# Substitutions in a minibinder against Leuconostoc acylphosphatase

The target is acylphosphatase from Leuconostoc.

Target sequence: MKAIEVDVFGLVQGVGFRWFAQRTAQQHNIVGWVSNQTDGSVKIHAQGSQSDLIDFLSVLEKGPGFYSRVDKVITTNIPLFETNDFAIRG

Starting minibinder sequence: SKLKELIELIRELLKAIREGRSKKEKKKIARKMRKVAEALKDKKLIKWIYDVVKDLDKDNLDTAEDIAGATKSRVMGKEKELEELENQ

In silico complex, binder last:
């Protein structure tokens, strides 16, 4: 099990990116949350196996394809956390 | 056009969410969106708008907002595709 903080930059707010992230997380057994940030970025906390996290990030980088564009993704290791779902927080 | 009508209804819903308008008012807008989507016969739009209504009912406003945003993006994409075909 590994946990990461992901910061996603681009045309990623108002395009269903958080909902896309939630569906993708459910498909890859990822727990955590996703939130819009005031600077226009999207922040994610994601926890799962290393292989599931790699797959999750790969899908996110493609974006939902509805006038979205992922320009940059920054990943930072964080401590493991306790949750059983993947929530849209804001 | 029906696509443009749907885009404007989605914008109205997003504004209603931001302004904290009542659940009844937000659902009324979403029902209008569904009627337009039904007239367009787009199964995916109909499903997504149904999900928006479900999340509005639960006061799950962040999820409803994001699904509405996804719906707007899809409709805008379809409008652009139609415009490109008409210019060929």
């Amino acid at each position: 099990m590994k946990a990461i903080e992901v910061d996603v930059f681009g045309l990623v707010q108002g395009v269903g990116f958080r909902w896309f992230a939630q569906r993708t997380a459910q498909q890859h057994n990822i727990v955590g949350w996703v939130s819009n940030q005031t600077d226009g970025s999207v922040k994610i906390h994601a926890q799962g196996s290393q292989s599931d996290l790699i797959d999750f990030l790969s899908v996110l980088e493609k974006g939902p394809g509805f006038y979205s564009r992922v320009d940059k993704v920054i990943t930072t290791n964080i401590p493991l956390f306790e949750t059983n779902d993947f929530a849209i927080r804001g | 056009s029906k696509l443009k009508e749907l885009i404007e209804l989605i914008r109205e819903l997003l504004k209603a969410i931001r302004e904290g308008r009542s659940k009844k008012e937000k659902k009324k807008i979403a029902r209008k969106m569904r009627k337009v989507a039904e007239a367009l016969k787009d199964k995916k739009l109909i499903k997504w708008i149904y999900d928006v209504v479900k999340d509005l009912d639960k006061d799950n406003l962040d999820t409803a907002e994001d699904i509405a945003g996804a719906t707007k993006s899809r409709v805008m994409g379809k409008e652009k595709e139609l415009e490109e075909l008409e210019n060929q």

All structures and changes in binding described here come from computation, not from measurement.

## Round 1: G77Q

Gly77, in helix 4 of the binder, only grazes the target's Tyr67. With glutamine in its place, computed binding goes up. Gln77 rests against target Phe66, so the gain probably comes from reaching an aromatic loop residue that glycine, having no side chain, leaves uncovered. This variant becomes the parent, the design on which the next substitution is made.

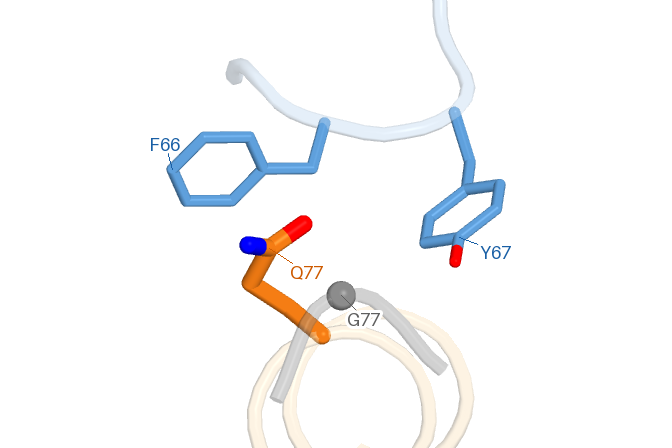
G77Q beside target Phe66 and Tyr67, with the old residue in gray, the new side chain in orange and target residues in blue. Dashes in these pictures mark polar contacts in a single prediction; the discussion ignores those that don't recur across predictions.

## Round 2: D62Y

The binder's Asp62, in helix 4, makes a salt bridge and a backbone hydrogen bond with target Arg18 and lies against Gly90. Tyrosine here brings a large predicted loss. The variant cannot be placed reliably on the target, perhaps because a bulky neutral ring replaces a small acid suited to arginine. The parent is kept.

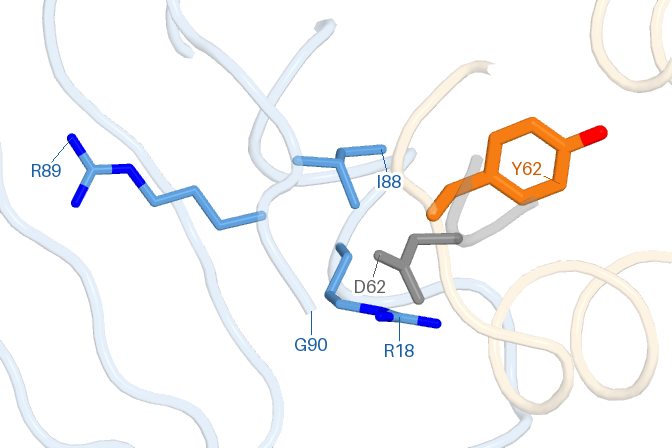
D62Y laid onto the parent's pose, with target Arg18, Ile88, Arg89 and Gly90.

## Round 3: W48Y

Trp48 reaches from binder helix 3 to the target's Trp19. The tyrosine variant underperforms in silico and is set aside. Tyr48 still meets Trp19, which suggests that contact alone is not enough: the larger indole of tryptophan may cover the target's ring more fully.

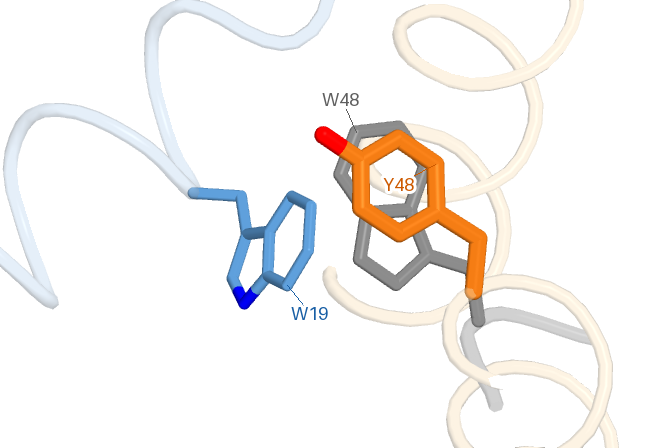
W48Y next to target Trp19.

## Round 4: A70L

Ala70, in binder helix 4, also sits against target Trp19. Enlarging it to leucine is expected to hurt, so alanine stays. Leu70 touches target Trp19 and Phe66, and binder Arg74 gains contact with Phe66, but binder Trp48 loses its contact with Trp19. The extra bulk seems to trade a valuable aromatic pairing for less useful contacts.

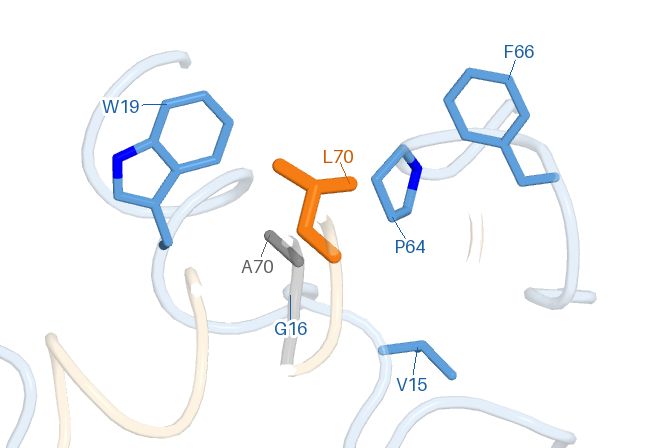
A70L among target Val15, Gly16, Trp19, Pro64 and Phe66.

## Round 5: E65I

Glu65 of binder helix 4 forms a salt bridge with target Arg18. When it becomes isoleucine, computed binding goes down sharply, and no dependable model of the complex emerges. A branched hydrocarbon cannot pair with arginine's positive charge, so the missing salt bridge is the likely cause. Glu65 is retained.

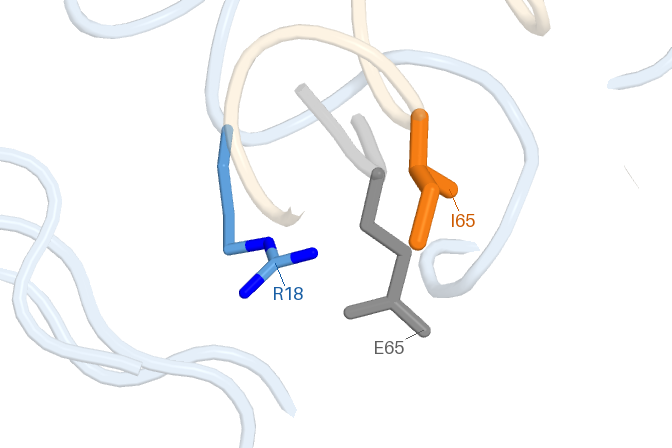
E65I beside target Arg18.

## Round 6: D66E

Asp66, in binder helix 4, nestles against target Gly16, Arg18 and Trp19. It hydrogen-bonds to the backbone of Phe17, Arg18 and Trp19 and makes a salt bridge with Arg18. The glutamate variant is far inferior by the score and is dropped. Its placement on the target is uncertain. Because the charge is unchanged, geometry probably matters: an extra methylene could push the carboxylate out of register with the target backbone.

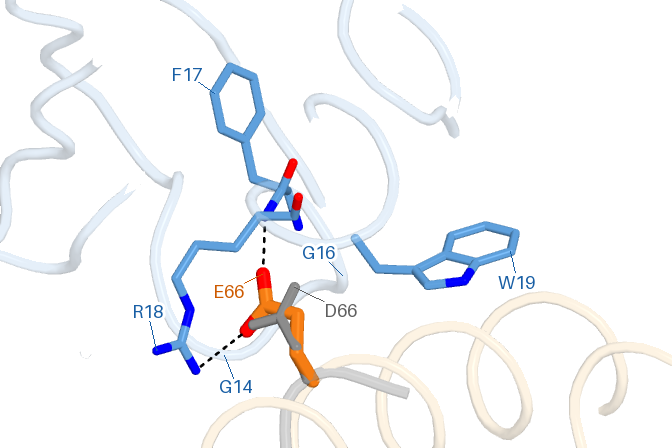
D66E with target Gly14, Gly16, Phe17, Arg18 and Trp19.

## Round 7: D66N

Asparagine now replaces the same binder aspartate, the partner of target Arg18 and the surrounding backbone. The predicted loss is large, and the binder finds no convincing position. Asparagine has nearly the same size, but it is neutral and swaps an oxygen that accepts hydrogen bonds for a group that donates them. Taken with D66E, this suggests that the site needs both the charge and the short reach of aspartate. The parent is unchanged.

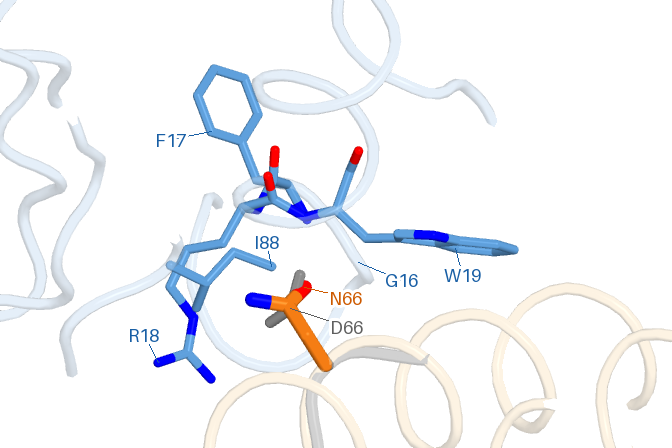
D66N superimposed on the parent's pose, with target Gly16, Phe17, Arg18, Trp19 and Ile88.

## Round 8: T63Y

Thr63 of binder helix 4 contacts Ile88, in a loop near the target's C terminus. The tyrosine variant underperforms badly in silico, so threonine remains. There is no trustworthy arrangement from which to read new contacts, but a space that suits a small branched residue may be too tight for an aromatic ring.

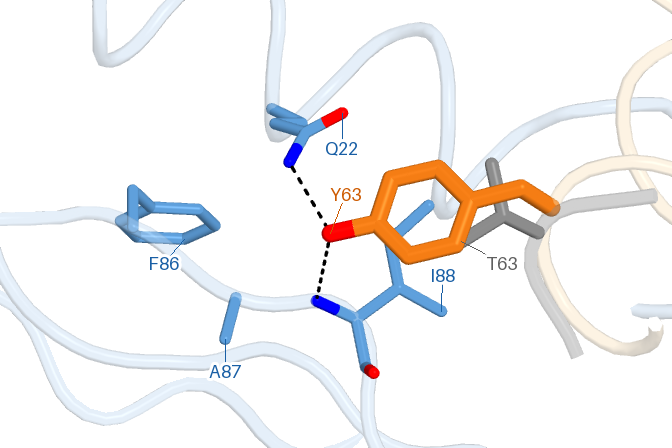
T63Y near target Gln22, Phe86, Ala87 and Ile88.

## Round 9: W48K

Binder Trp48, the helix 3 partner of target Trp19, is changed to lysine. This substitution is expected to hurt greatly and is not kept. The modelled complex is no longer well defined. Tryptophan, tyrosine and lysine fall in an order consistent with a need for broad aromatic surface, which a flexible, charged chain cannot supply.

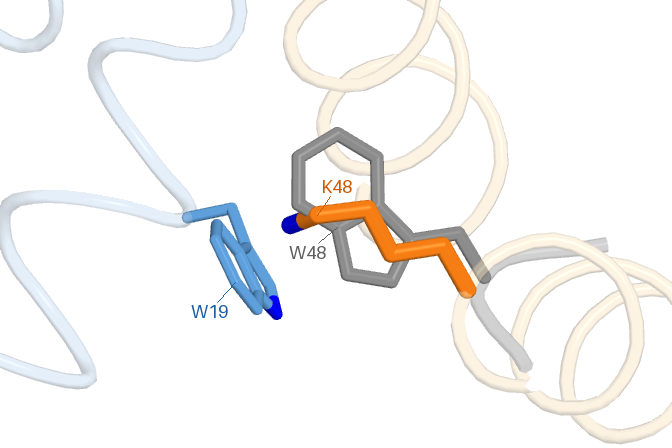
W48K beside target Trp19.

## Round 10: S73M

Ser73, in binder helix 4, makes only glancing contact with target Val15, Phe66 and Tyr67. The methionine variant outperforms the parent in silico. Met73 settles against Val15 and Tyr67, and its long nonpolar side chain plausibly fills a space between these target loops that serine leaves open. S73M joins G77Q in the new parent.

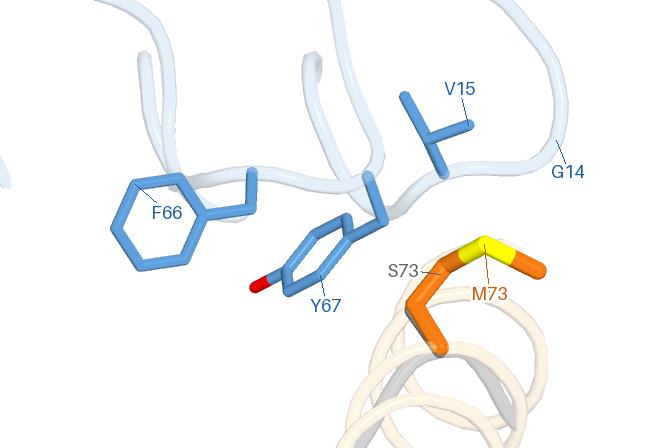
S73M among target Gly14, Val15, Phe66 and Tyr67.

## Round 11: V75A

Val75 belongs to binder helix 4 but has no persistent contact with the target. Trimming it to alanine leaves computed binding about level. Ala75 has no lasting partner on the target either, which probably explains the indifference. The parent keeps valine.

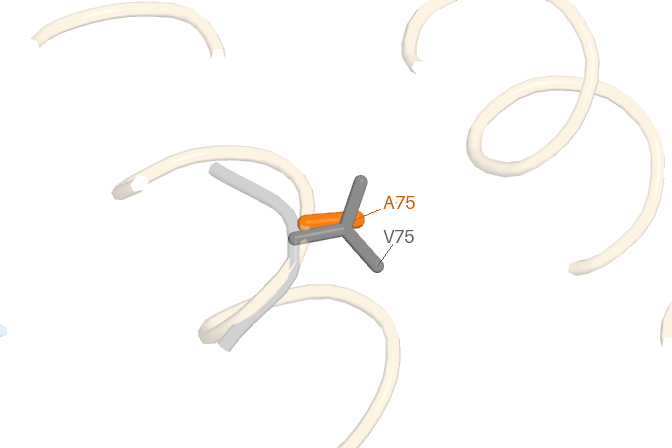
V75A, with no target residue close enough to be drawn.

## Round 12: D66K

Lysine takes the place of binder Asp66, which pairs with target Arg18 and bonds to the backbone from Phe17 to Trp19. Computed binding goes down steeply, and no reliable bound arrangement is found. Lysine cannot accept hydrogen bonds from backbone amides and would be expected to repel Arg18. This fits the inferred need for a short acid, and Asp66 stays.

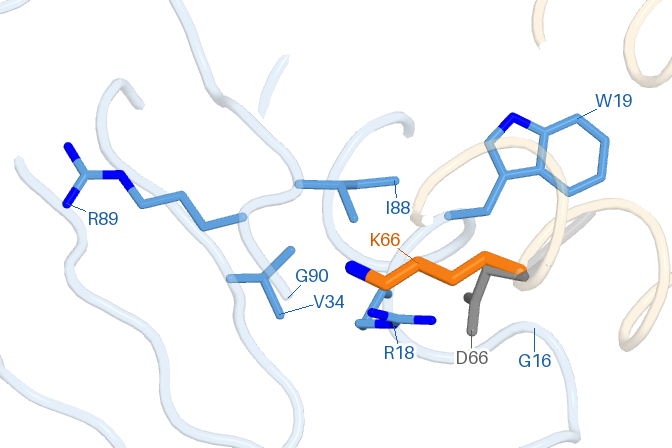
D66K laid onto the parent's pose, with target residues including Gly16, Arg18, Trp19 and Ile88.

## Round 13: M73N

Binder Met73, lying against target Val15 and Tyr67, is replaced by asparagine. The result is inferior by the score, so methionine is retained. Asn73 keeps the contact with Tyr67 but loses Val15. A shorter, polar side chain appears less able to span the two hydrophobic surfaces.

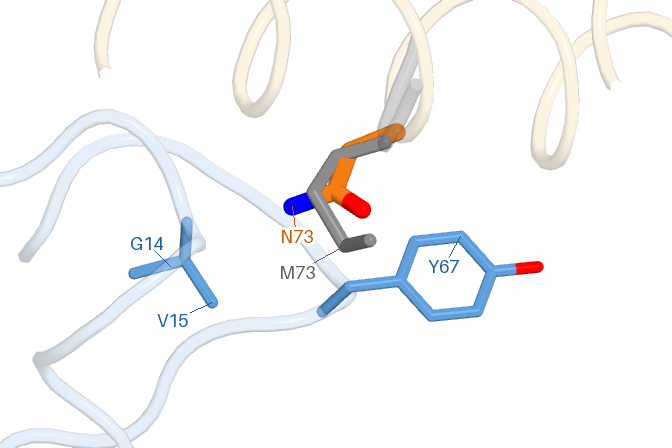
M73N with target Gly14, Val15 and Tyr67.

## Round 14: M73G

Changing binder Met73 to glycine removes the side chain that meets target Val15 and Tyr67. A predicted loss follows. Gly73 merely brushes target Phe66 and Tyr67, and a new contact between binder Lys80 and Phe66 does not make up the difference. Of the residues tried here, only methionine engages Val15 firmly, which may account for its advantage. The parent stands.

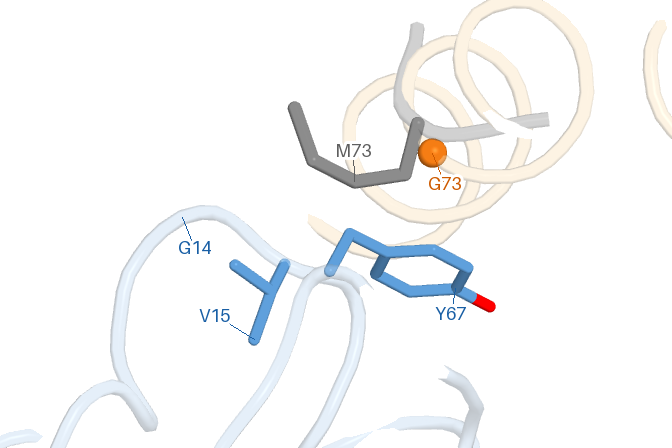
M73G near target Gly14, Val15 and Tyr67.

## Round 15: G69Y

Gly69, in binder helix 4, skims the target loop formed by Gly14, Val15 and Gly16. Introducing tyrosine is expected to help. Tyr69 lies against Gly14 and Val15, and the likely explanation is that a glycine-rich loop leaves its backbone accessible to a flat ring. G69Y is carried forward with S73M and G77Q.

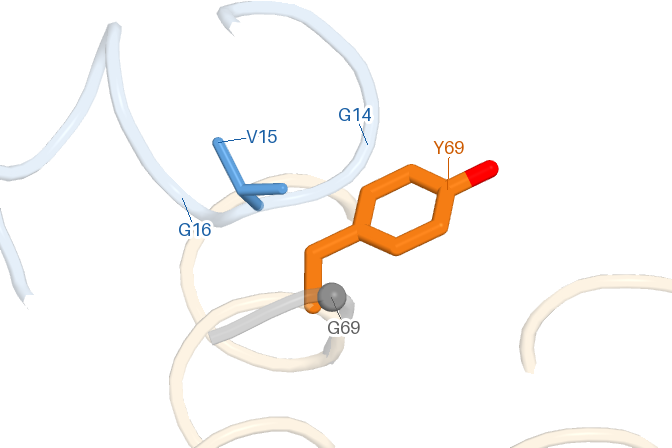
G69Y beside target Gly14, Val15 and Gly16.

## Round 16: D62Y

Tyrosine is tried again at binder position 62, where the current parent's aspartate has only light contact with target Arg18, Ile88, Arg89 and Gly90. The variant is far inferior by the score, has no clear placement and is discarded. Such faint contacts do not explain so large an effect, although losing a negative charge near two arginines, or crowding the target's C terminus, could contribute.

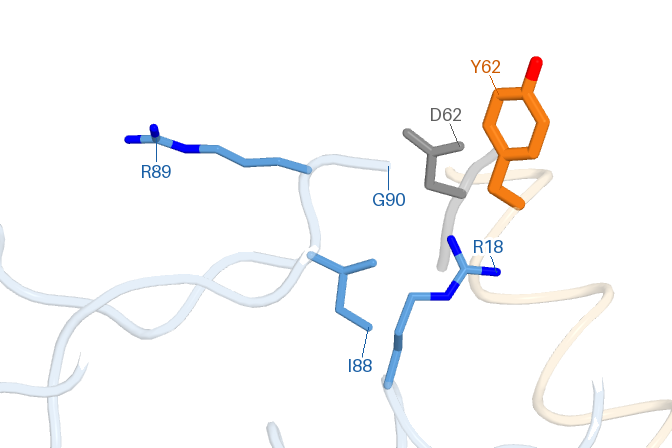
D62Y near target Arg18, Ile88, Arg89 and Gly90.

## Round 17: D51N

Asp51, in binder helix 3, is only just within reach of target Trp19. Converting it to asparagine produces a large predicted loss and leaves the binder's position in doubt. The contacts offer no clear reason. The charge might act at longer range or support the binder's own fold. Aspartate is kept.

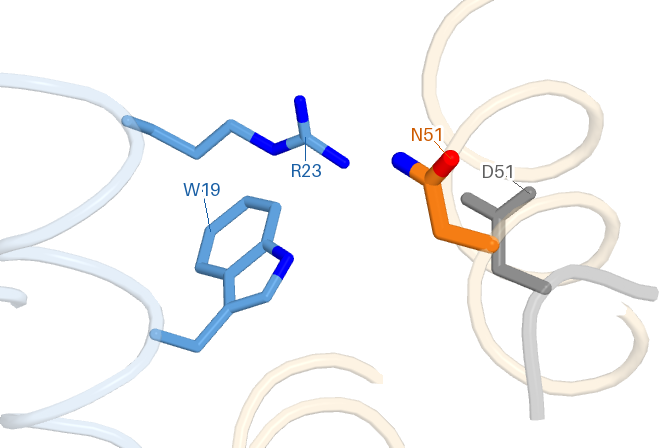
D51N with target Trp19 and Arg23.

## Round 18: R31K

Arg31 sits in binder helix 2 and makes no sustained contact with the target. With lysine there, computed binding is essentially unchanged. Lys31 likewise stays out of the interface, and an exchange that preserves charge at such a position presumably disturbs little. The substitution is not adopted.

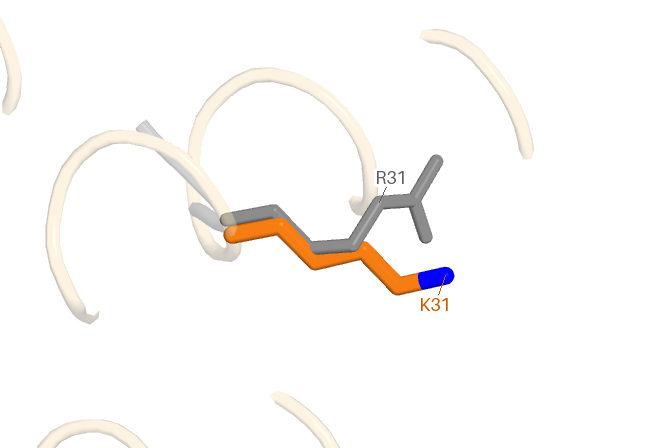
R31K, with no target residue near enough to be shown.

## The final design: G69Y+S73M+G77Q

The best design overall carries G69Y+S73M+G77Q. It is far superior to the starting design by the score, and its interface is predicted with confidence.

Final sequence: SKLKELIELIRELLKAIREGRSKKEKKKIARKMRKVAEALKDKKLIKWIYDVVKDLDKDNLDTAEDIAYATKMRVMQKEKELEELENQ

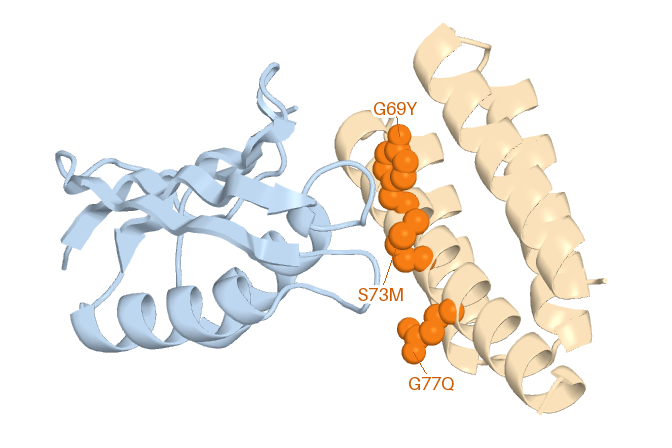
The whole final complex, with the target in pale blue, the binder in pale orange and the side chains of G69Y+S73M+G77Q as orange spheres.

## What this target wants from a binder

The predictions favor an acidic patch facing target Arg18. At its center is binder Asp66, whose short carboxylate side chain also bonds to the target backbone from Phe17 to Trp19. Lengthening it, neutralizing it or reversing its charge each brings a large predicted loss. Binder Glu65 adds its own salt bridge. Binder Asp62 and Asp51 are also best preserved, even though their light contacts do not account for their apparent importance.

Around target Trp19, the favored arrangement is a large aromatic at binder position 48 and a small residue at 70, with binder Ile67, which was never varied, also contributing contact. Compact Thr63 on the binder suits target Ile88. The bulkier residues tried at 62, 63 and 70 are all expected to hurt.

The predicted gains come where small residues of binder helix 4 scarcely reach the target's loops. Tyrosine at 69 covers target Gly14 and Val15, methionine at 73 spans target Val15 and Tyr67, and glutamine at 77 reaches target Phe66, while binder Met76 keeps its contact with Tyr67. The predictions thus favor extending side chains toward these loops, avoiding short or polar residues at 73, and leaving the contacts around target Arg18 and Trp19 intact.